The target is the ATP11 protein of Theileria annulata, or possibly one domain of it: MLLSGIRYSLNNIKLNDIMKLQLLKKLSSKDIIEIWKSKNNEKIYSTVMNSEKYMKIKTNSKICKNFIIPIKFNENYYNIFLQFNEKIILFTSLDYIHKFGIKNTNPIIYMTFYDELVKTHDLILLRTNILNNHLNKLQVINLIENTLKFYLDFNLFQWVKLFNLNPKQFNYKQYLNQNKHIFNI

The starting binder is a nanobody, numbered sequentially along its chain: QVQLQESGGGLVQAGGSLRLSCAASGRTFSLGAMGWFRQAPGKEREFVAAITRILGTTYDADSVKGRFAISRDNAKNTVYLQMNSLKPEDTAVYYCAAVEGFYSPDTLRRADYWGQGTQVTVSS

Folding the sequences together gives this model.
Amino acid sequence: MLLSGIRYSLNNIKLNDIMKLQLLKKLSSKDIIEIWKSKNNEKIYSTVMNSEKYMKIKTNSKICKNFIIPIKFNENYYNIFLQFNEKIILFTSLDYIHKFGIKNTNPIIYMTFYDELVKTHDLILLRTNILNNHLNKLQVINLIENTLKFYLDFNLFQWVKLFNLNPKQFNYKQYLNQNKHIFNI
Amino acid sequence: QVQLQESGGGLVQAGGSLRLSCAASGRTFSLGAMGWFRQAPGKEREFVAAITRILGTTYDADSVKGRFAISRDNAKNTVYLQMNSLKPEDTAVYYCAAVEGFYSPDTLRRADYWGQGTQVTVSS
Repeated sequence: MLLSGIRYSLNNIKLNDIMKLQLLKKLSSKDIIEIWKSKNNEKIYSTVMNSEKYMKIKTNSKICKNFIIPIKFNENYYNIFLQFNEKIILFTSLDYIHKFGIKNTNPIIYMTFYDELVKTHDLILLRTNILNNHLNKLQVINLIENTLKFYLDFNLFQWVKLFNLNPKQFNYKQYLNQNKHIFNI
Repeated sequence: QVQLQESGGGLVQAGGSLRLSCAASGRTFSLGAMGWFRQAPGKEREFVAAITRILGTTYDADSVKGRFAISRDNAKNTVYLQMNSLKPEDTAVYYCAAVEGFYSPDTLRRADYWGQGTQVTVSS
């Protein structure tokens, strides 16, 4: 769907699309985590989360689907625009949206939440796919850490709410200045 | 605004194991990562291991890979360093460090918060 969102076409949205779910359900959480994390490479970052954090993110992202996170790049920084779409977070450069328009902007990174094991194992599997070379893996991990921090922490989430629910009151300069220590700017 | 307290150091024979703890208190919500450095007498402080707060991504120095494992307990705001197969060369003061925001080896080395250190001595 392209209405007010980043254009994307993604496969492997369900866990069973990429692994044999019925076999995974027979394994312990420890074994599942080990198998899941073994699939990391330069373009794929696989990790896990418990249900408490996932449910908070899920609740908050239903209300607040969009946000921006600045990333330091060399001596400068630029903003990453992110959008939640169901169990996926899409990331792209805000500069690309401004330059090419949202309909002509593909994601540079996306992350998928797989929650099929939440009831049996209290386990959510996360997979981040890096689609180009704009950010290295360390920068991608930090982008995701900060994104989730803003959706999990009560005080930081007020910035996300302001951005989504009261955008006229969102002051980017104030946002950046008050959170410099988080963004390392 | 964040205080770090290490514990668990001591004397251990080569081949043995030891578990270090670092408890964080104060305004811990802003932390992005925590980790361990060590400093042997006459040497520069060296990176040992780190873990990110939300996703639990771990990073290990090559010198300890396979022997040391960092982990965390978010409910207690505590990170642990499990040290196995200890060698006399692991003898050092081990320091806990924490950084707000962006994690990298450079940012953790220049971390905003440090513990007082705990001595680990490995006898041959």

All structures here are modelled, and every verdict on binding is a prediction drawn from the scored interface, not a measurement.

The first step makes the replacements G32F and T52Q in the binder. G32, in CDR1, grazes the target's E145 and K149, while T52, in CDR2, packs against E145 and hydrogen-bonds to it. The variant scores far below the starting design, which remains the running best. No reliable pose emerges, perhaps because the larger side chains crowd the helix carrying E145.

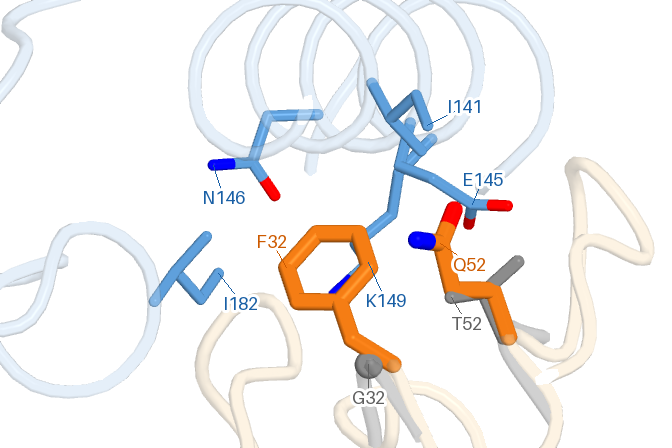
G32F and T52Q laid onto the earlier design's pose near target E145 and K149, with old side chains gray, new ones orange and target residues blue. Throughout, dashed lines are the polar contacts of just the one model drawn; only those that persist from model to model count as bonds in the text.

Next come T52S, R53G and T57S, all in CDR2. T52 bonds to the target's E145, R53 brushes target K53, E145 and K149, and T57 hydrogen-bonds to target Y45 while packing on Y45 and I141. The result is a large predicted loss, with no dependable pose. Serine keeps the hydroxyl, so the missing methyl groups or a loop loosened by glycine may be responsible.

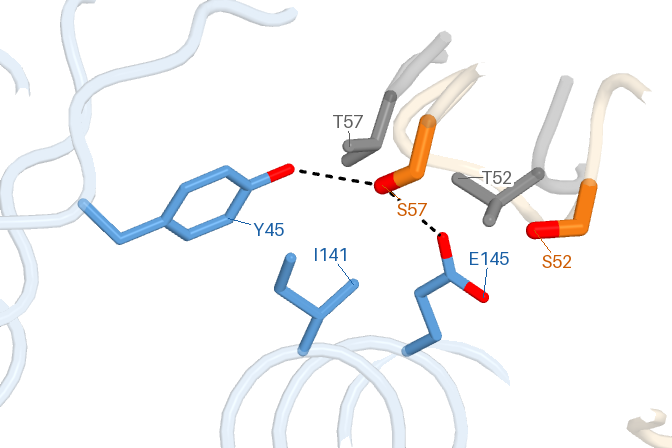
T57S and T52S with target Y45, I141 and E145.

I54K is paired with T57V. The binder's I54 lies against target E145, L148, K149 and L152, its backbone bonded to E145, and T57 offers its hydroxyl to target Y45. This design is predicted to bind much worse and cannot be placed with confidence. Lysine would bring positive charge to a largely greasy patch beside K149, and valine cannot make threonine's hydrogen bond.

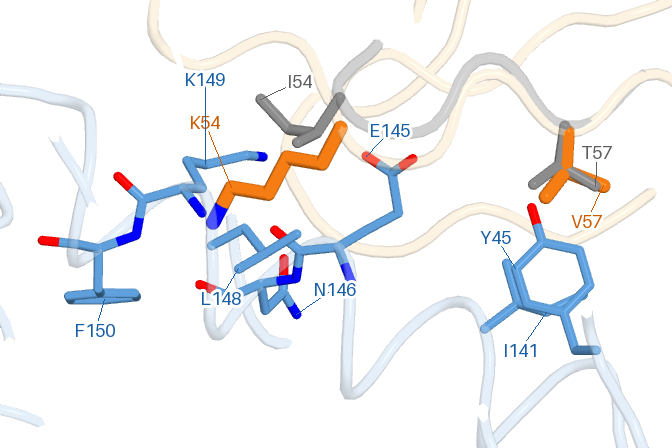
I54K and T57V laid onto the earlier design's pose near target Y45, I141, L148 and K149.

The following step combines T57L with T107S. T57 rests on the target's Y45 and I141, whereas T107, in CDR3, only skims target N184. By the score the variant is far inferior, and its position on the target is uncertain. Leucine is bulkier than threonine and has no hydroxyl for Y45, making it the likelier cause, though the replacements are not tested apart.

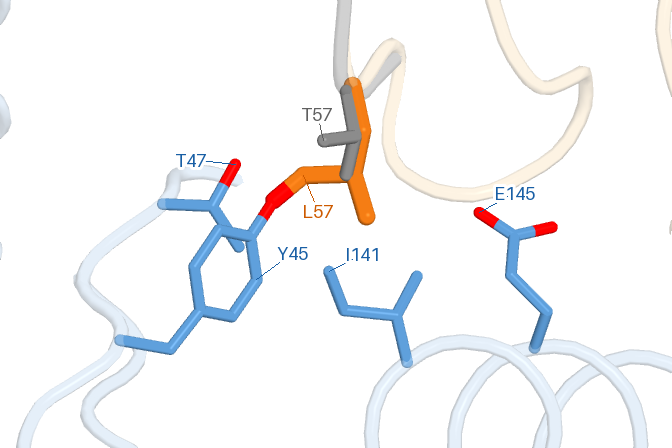
T57L with target Y45, T47, I141 and E145.

L55I and Y103R alter CDR2 and CDR3 together. L55 nestles among target Y45, T47, I144, E145 and L148, with backbone bonds to T47 and E145. Y103 packs on target L138, its backbone bonded to N142. The pair scores far below the running best and yields no trustworthy pose. Isoleucine branches closer to the backbone and may fit poorly, or arginine may be a poor neighbour for L138.

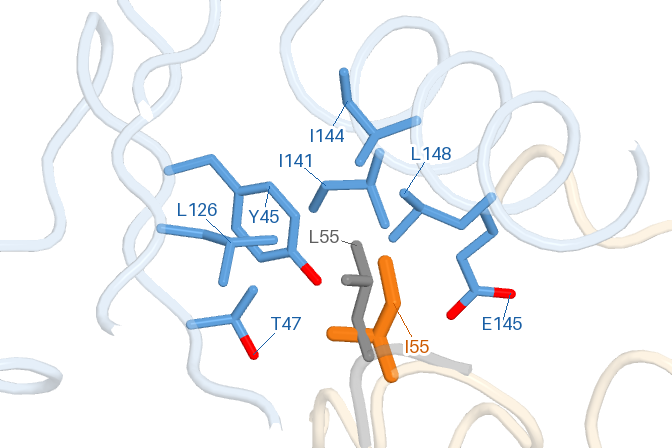
L55I among target Y45, T47, I144, E145 and L148.

L55I appears again, now with S104L. L55 sits between strand and helix residues of the target, while S104 has only a glancing contact with target L138. A large predicted loss follows, again without a reliable pose. Two losses sharing L55I suggest that shape matters here as well as hydrophobicity, although each includes another replacement.

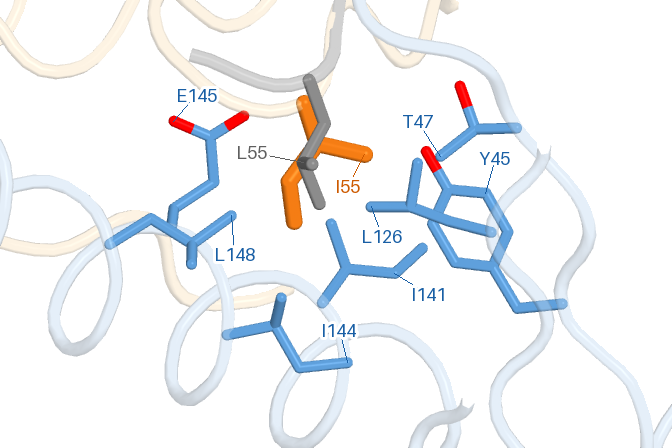
L55I laid onto the earlier design's pose near target Y45, T47, I144 and L148.

T52A and I54G shorten CDR2 side chains. T52 hydrogen-bonds to the target's E145, and I54 covers the helix surface from E145 to L152. The variant is predicted to bind far worse, so the starting design is still the running best. The model finds no convincing placement, plausibly because a polar anchor and a hydrophobic contact are removed at once.

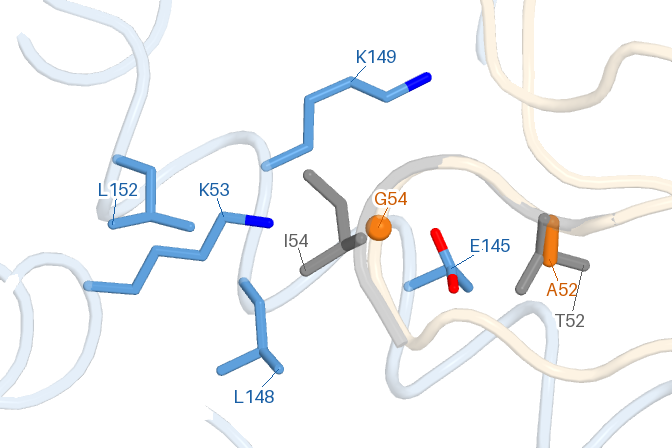
I54G and T52A laid onto the earlier design's pose near target E145, L148, K149 and L152.

The next step introduces G56D and F102L. G56, in CDR2, grazes the target's E145, and F102, in CDR3, packs on target Q139, N142 and N184. This design scores far above the start and becomes the running best. D56 still only grazes E145. L102 trades Q139 for target N146 and adds a backbone bond to N184, while binder L31 loses its backbone bond to target K149. A smaller residue at 102 may let the loop settle closer, but D56 could also contribute.

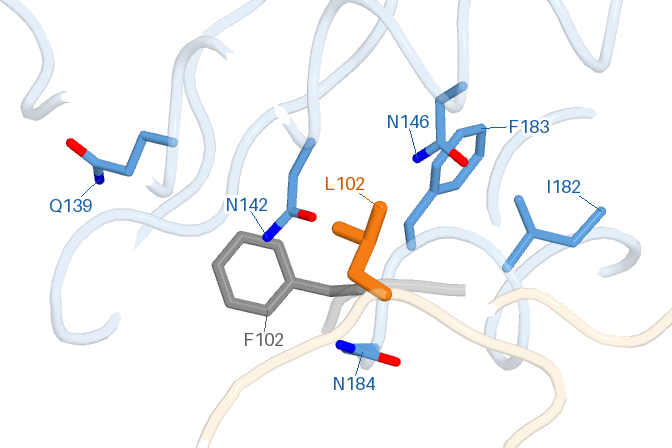
F102L with target Q139, N142, N146 and N184.

On that design, E100V, L102S and T107R rework CDR3. E100 now only brushes target K149 and H181, L102 lies against N142, N146 and N184, and T107 skims N184. The outcome is a predicted gain, and all three are carried forward. V100 packs on H181 and R107 on N184. S102 stays against N142 and hydrogen-bonds to N146 and the backbone of target I182, while its own backbone bonds to I182 and N184. A small hydroxyl seems suited to this polar niche, though the credit cannot be divided.

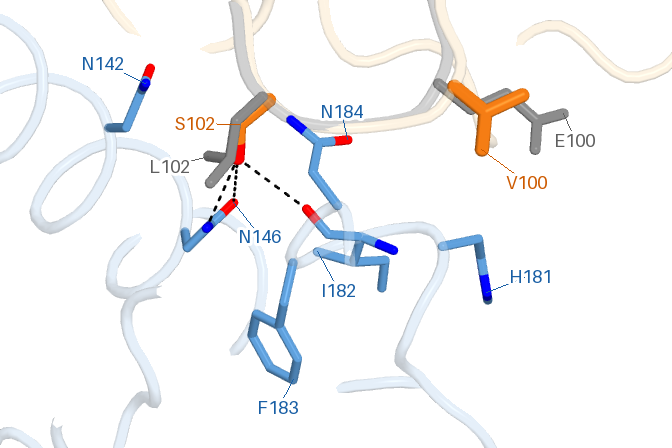
L102S and E100V with target N142, N146, H181, I182 and N184.

D56G, V100E and S102F restore starting residues. D56 grazes the target's E145, V100 packs on H181, and S102 bonds to N146, I182 and N184. The variant is far inferior by the score. G56 lightly touches target K37 and E145, E100 slips to the edge of H181, and F102 packs on N142 and N184 without serine's bonds. Binder I54 also loses a backbone bond to target K53. The weakened hydrogen bonding probably contributes, and R107 alone evidently cannot preserve the predicted gains.

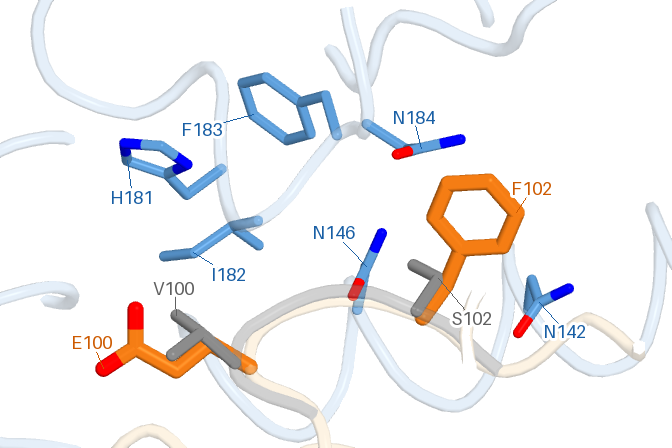
S102F and V100E with target N142, N146, H181, I182 and N184.

T57G comes with R107Y. T57 bonds to the target's Y45 and packs on Y45 and I141, while R107 leans on target N184. The design scores far below the running best. Y107 still packs on N184, but G57 merely skims Y45 and E145, and binder L55 shifts from target E145 toward M49 and L126. Losing threonine's bond and packing is the likeliest explanation, consistent with the other replacements at 57.

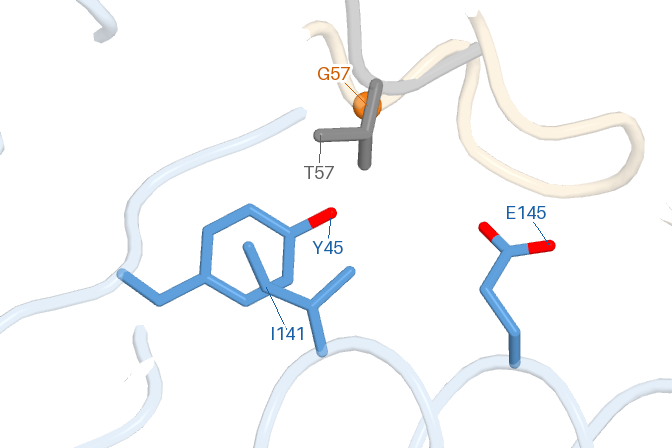
T57G with target Y45, I141 and E145.

Then T52E and L55F are tried. T52 hydrogen-bonds to the target's E145, and L55 packs on target T47, I144, E145 and L148. The predicted loss is large, and no credible pose remains. Glutamate would face a like charge in E145, and a phenyl ring may not fit the space leucine occupies.

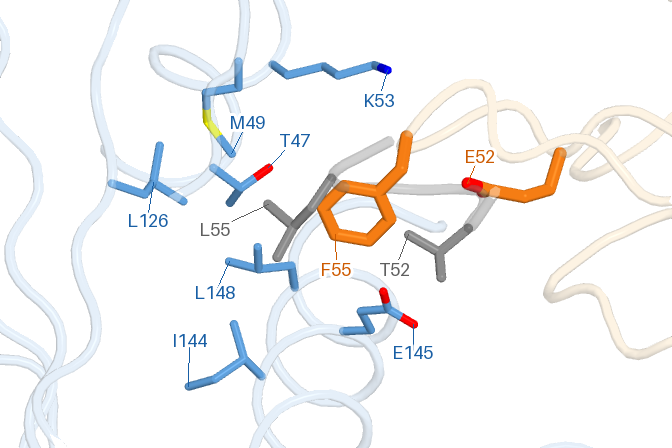
L55F and T52E with target T47, I144, E145 and L148.

S102F and Y103L change neighbours in CDR3. S102 is bonded to target N146, I182 and N184, and Y103 packs on L138 with a backbone bond to N142. This variant is predicted to bind worse. F102 keeps only the packing on N142, L103 makes no lasting contact, and binder L55 moves from target E145 toward M49. The loop's reduced hold on the target probably accounts for the loss.

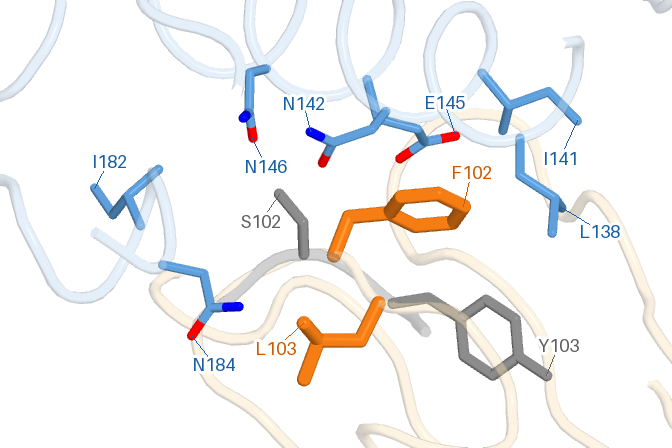
S102F and Y103L with target L138, N142, N146, I182 and N184.

Another step joins G101A to S102Y. G101 passes lightly over the target's H181, I182 and N184, beside the hydrogen bonds of S102. The result scores far below the running best. A101 packs on I182, and Y102 packs on N142 and N184 and bonds to N184, but the bonds to N146 and I182 vanish, as does binder R107's packing on N184. Added bulk may keep the loop from lying close.

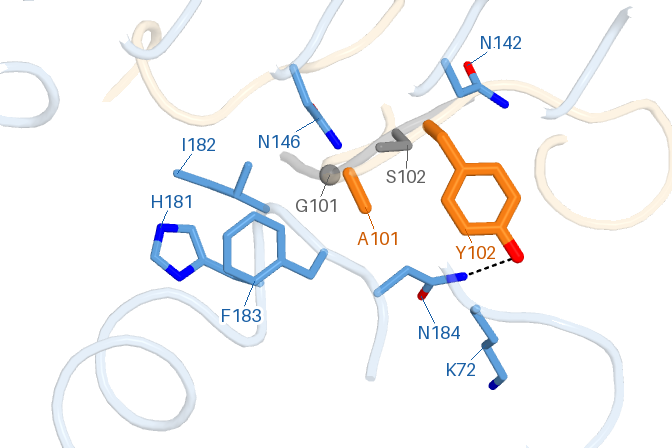
S102Y and G101A with target N142, N146, I182 and N184.

V99T and V100R follow, also in CDR3. V99 has no persistent contact with the target, and V100 packs on its H181. The variant is superior by the score and becomes the running best. T99 remains out of contact, and R100 packs on H181 too. In CDR2, R53 gains a backbone bond to target E145, while L55 trades packing on E145 for M49 and L126. That shift of L55 also occurs in a lower-scoring variant, and the contacts do not clearly explain the gain.

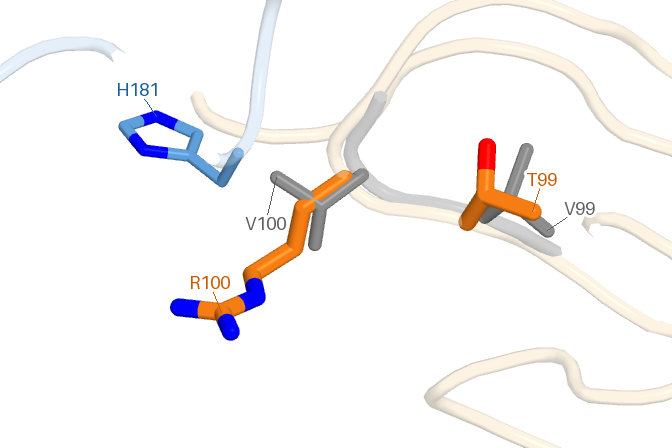
V100R and V99T with target H181.

Y103F, S104E and P105E are made together. Y103 packs on the target's L138 and bonds through its backbone to N142, while S104 and P105 graze L138. A predicted loss results. F103 keeps the bond but not the packing, E104 skims L138 and N184, and E105 loses contact, although binder G101 gains a backbone bond to target H181. Two acidic residues may be unwelcome near L138, and removing proline may loosen the loop.

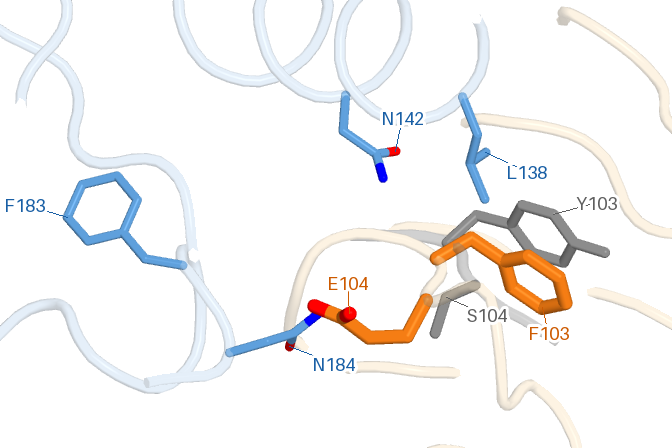
Y103F and S104E with target L138, N142 and N184.

The next replacements are Y59F, S102Q and S104L. Y59, in CDR2, packs on the target's L138, S102 bonds to N146, I182 and N184, and S104 brushes L138. The design is predicted to bind worse than the running best. F59 adds packing on target I141 as binder T57 loses it, and L104 still only brushes L138. Q102 packs on N142 and E145 with none of serine's bonds, suggesting that this niche needs a short side chain as well as a polar one.

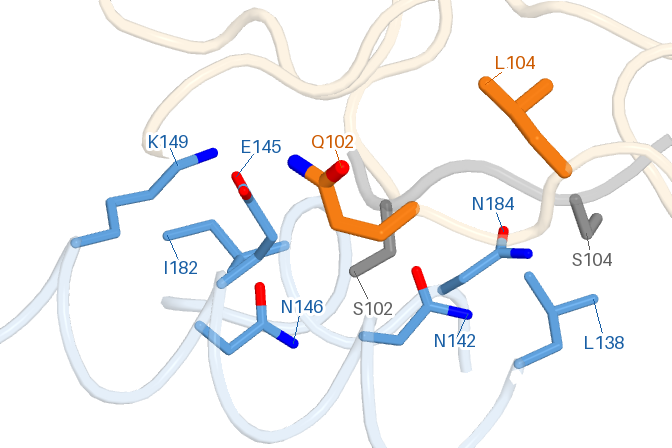
S102Q and S104L with target L138, N142, E145, N146 and I182.

The best design overall carries G56D, V99T, E100R, F102S and T107R. It scores far above the start, and its interface is predicted with confidence: QVQLQESGGGLVQAGGSLRLSCAASGRTFSLGAMGWFRQAPGKEREFVAAITRILDTTYDADSVKGRFAISRDNAKNTVYLQMNSLKPEDTAVYYCAATRGSYSPDRLRRADYWGQGTQVTVSS

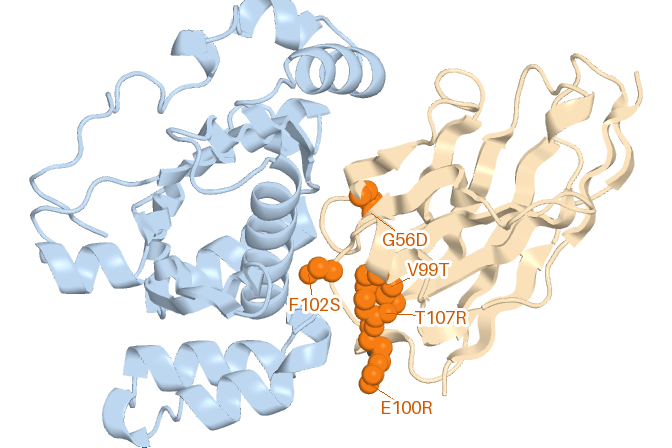
The final complex, with the target pale blue, the binder pale orange and side chains that differ from the start as orange spheres.

For this target, the predictions favor keeping the core of CDR2 intact. Binder T52 and T57 supply compact hydroxyl-bearing side chains for target E145 and Y45, with backbone bonds from positions 53 to 55 also holding E145. Binder I54 and L55 provide aliphatic packing, the first against target L148, K149 and L152, the second among Y45, T47, M49, L126 and L148. Every variant altering 52, 54, 55 or 57 brings a large predicted loss, although none changes just one residue.

In CDR3, the predictions favor a small hydrogen-bonding residue at 102, with serine reaching target N146, I182 and N184. They also favor retaining G101, and Y103 alongside Y59 against target L138. Arginines at 100 and 107 lie against target H181 and N184, the latter with a hydrogen bond, though their individual benefits, like those of D56 and T99, remain unproven. The changes to avoid, by these predictions, are aromatic or long side chains at 102, acidic residues near target L138, and added charge, added bulk or trimmed side chains at the CDR2 anchors.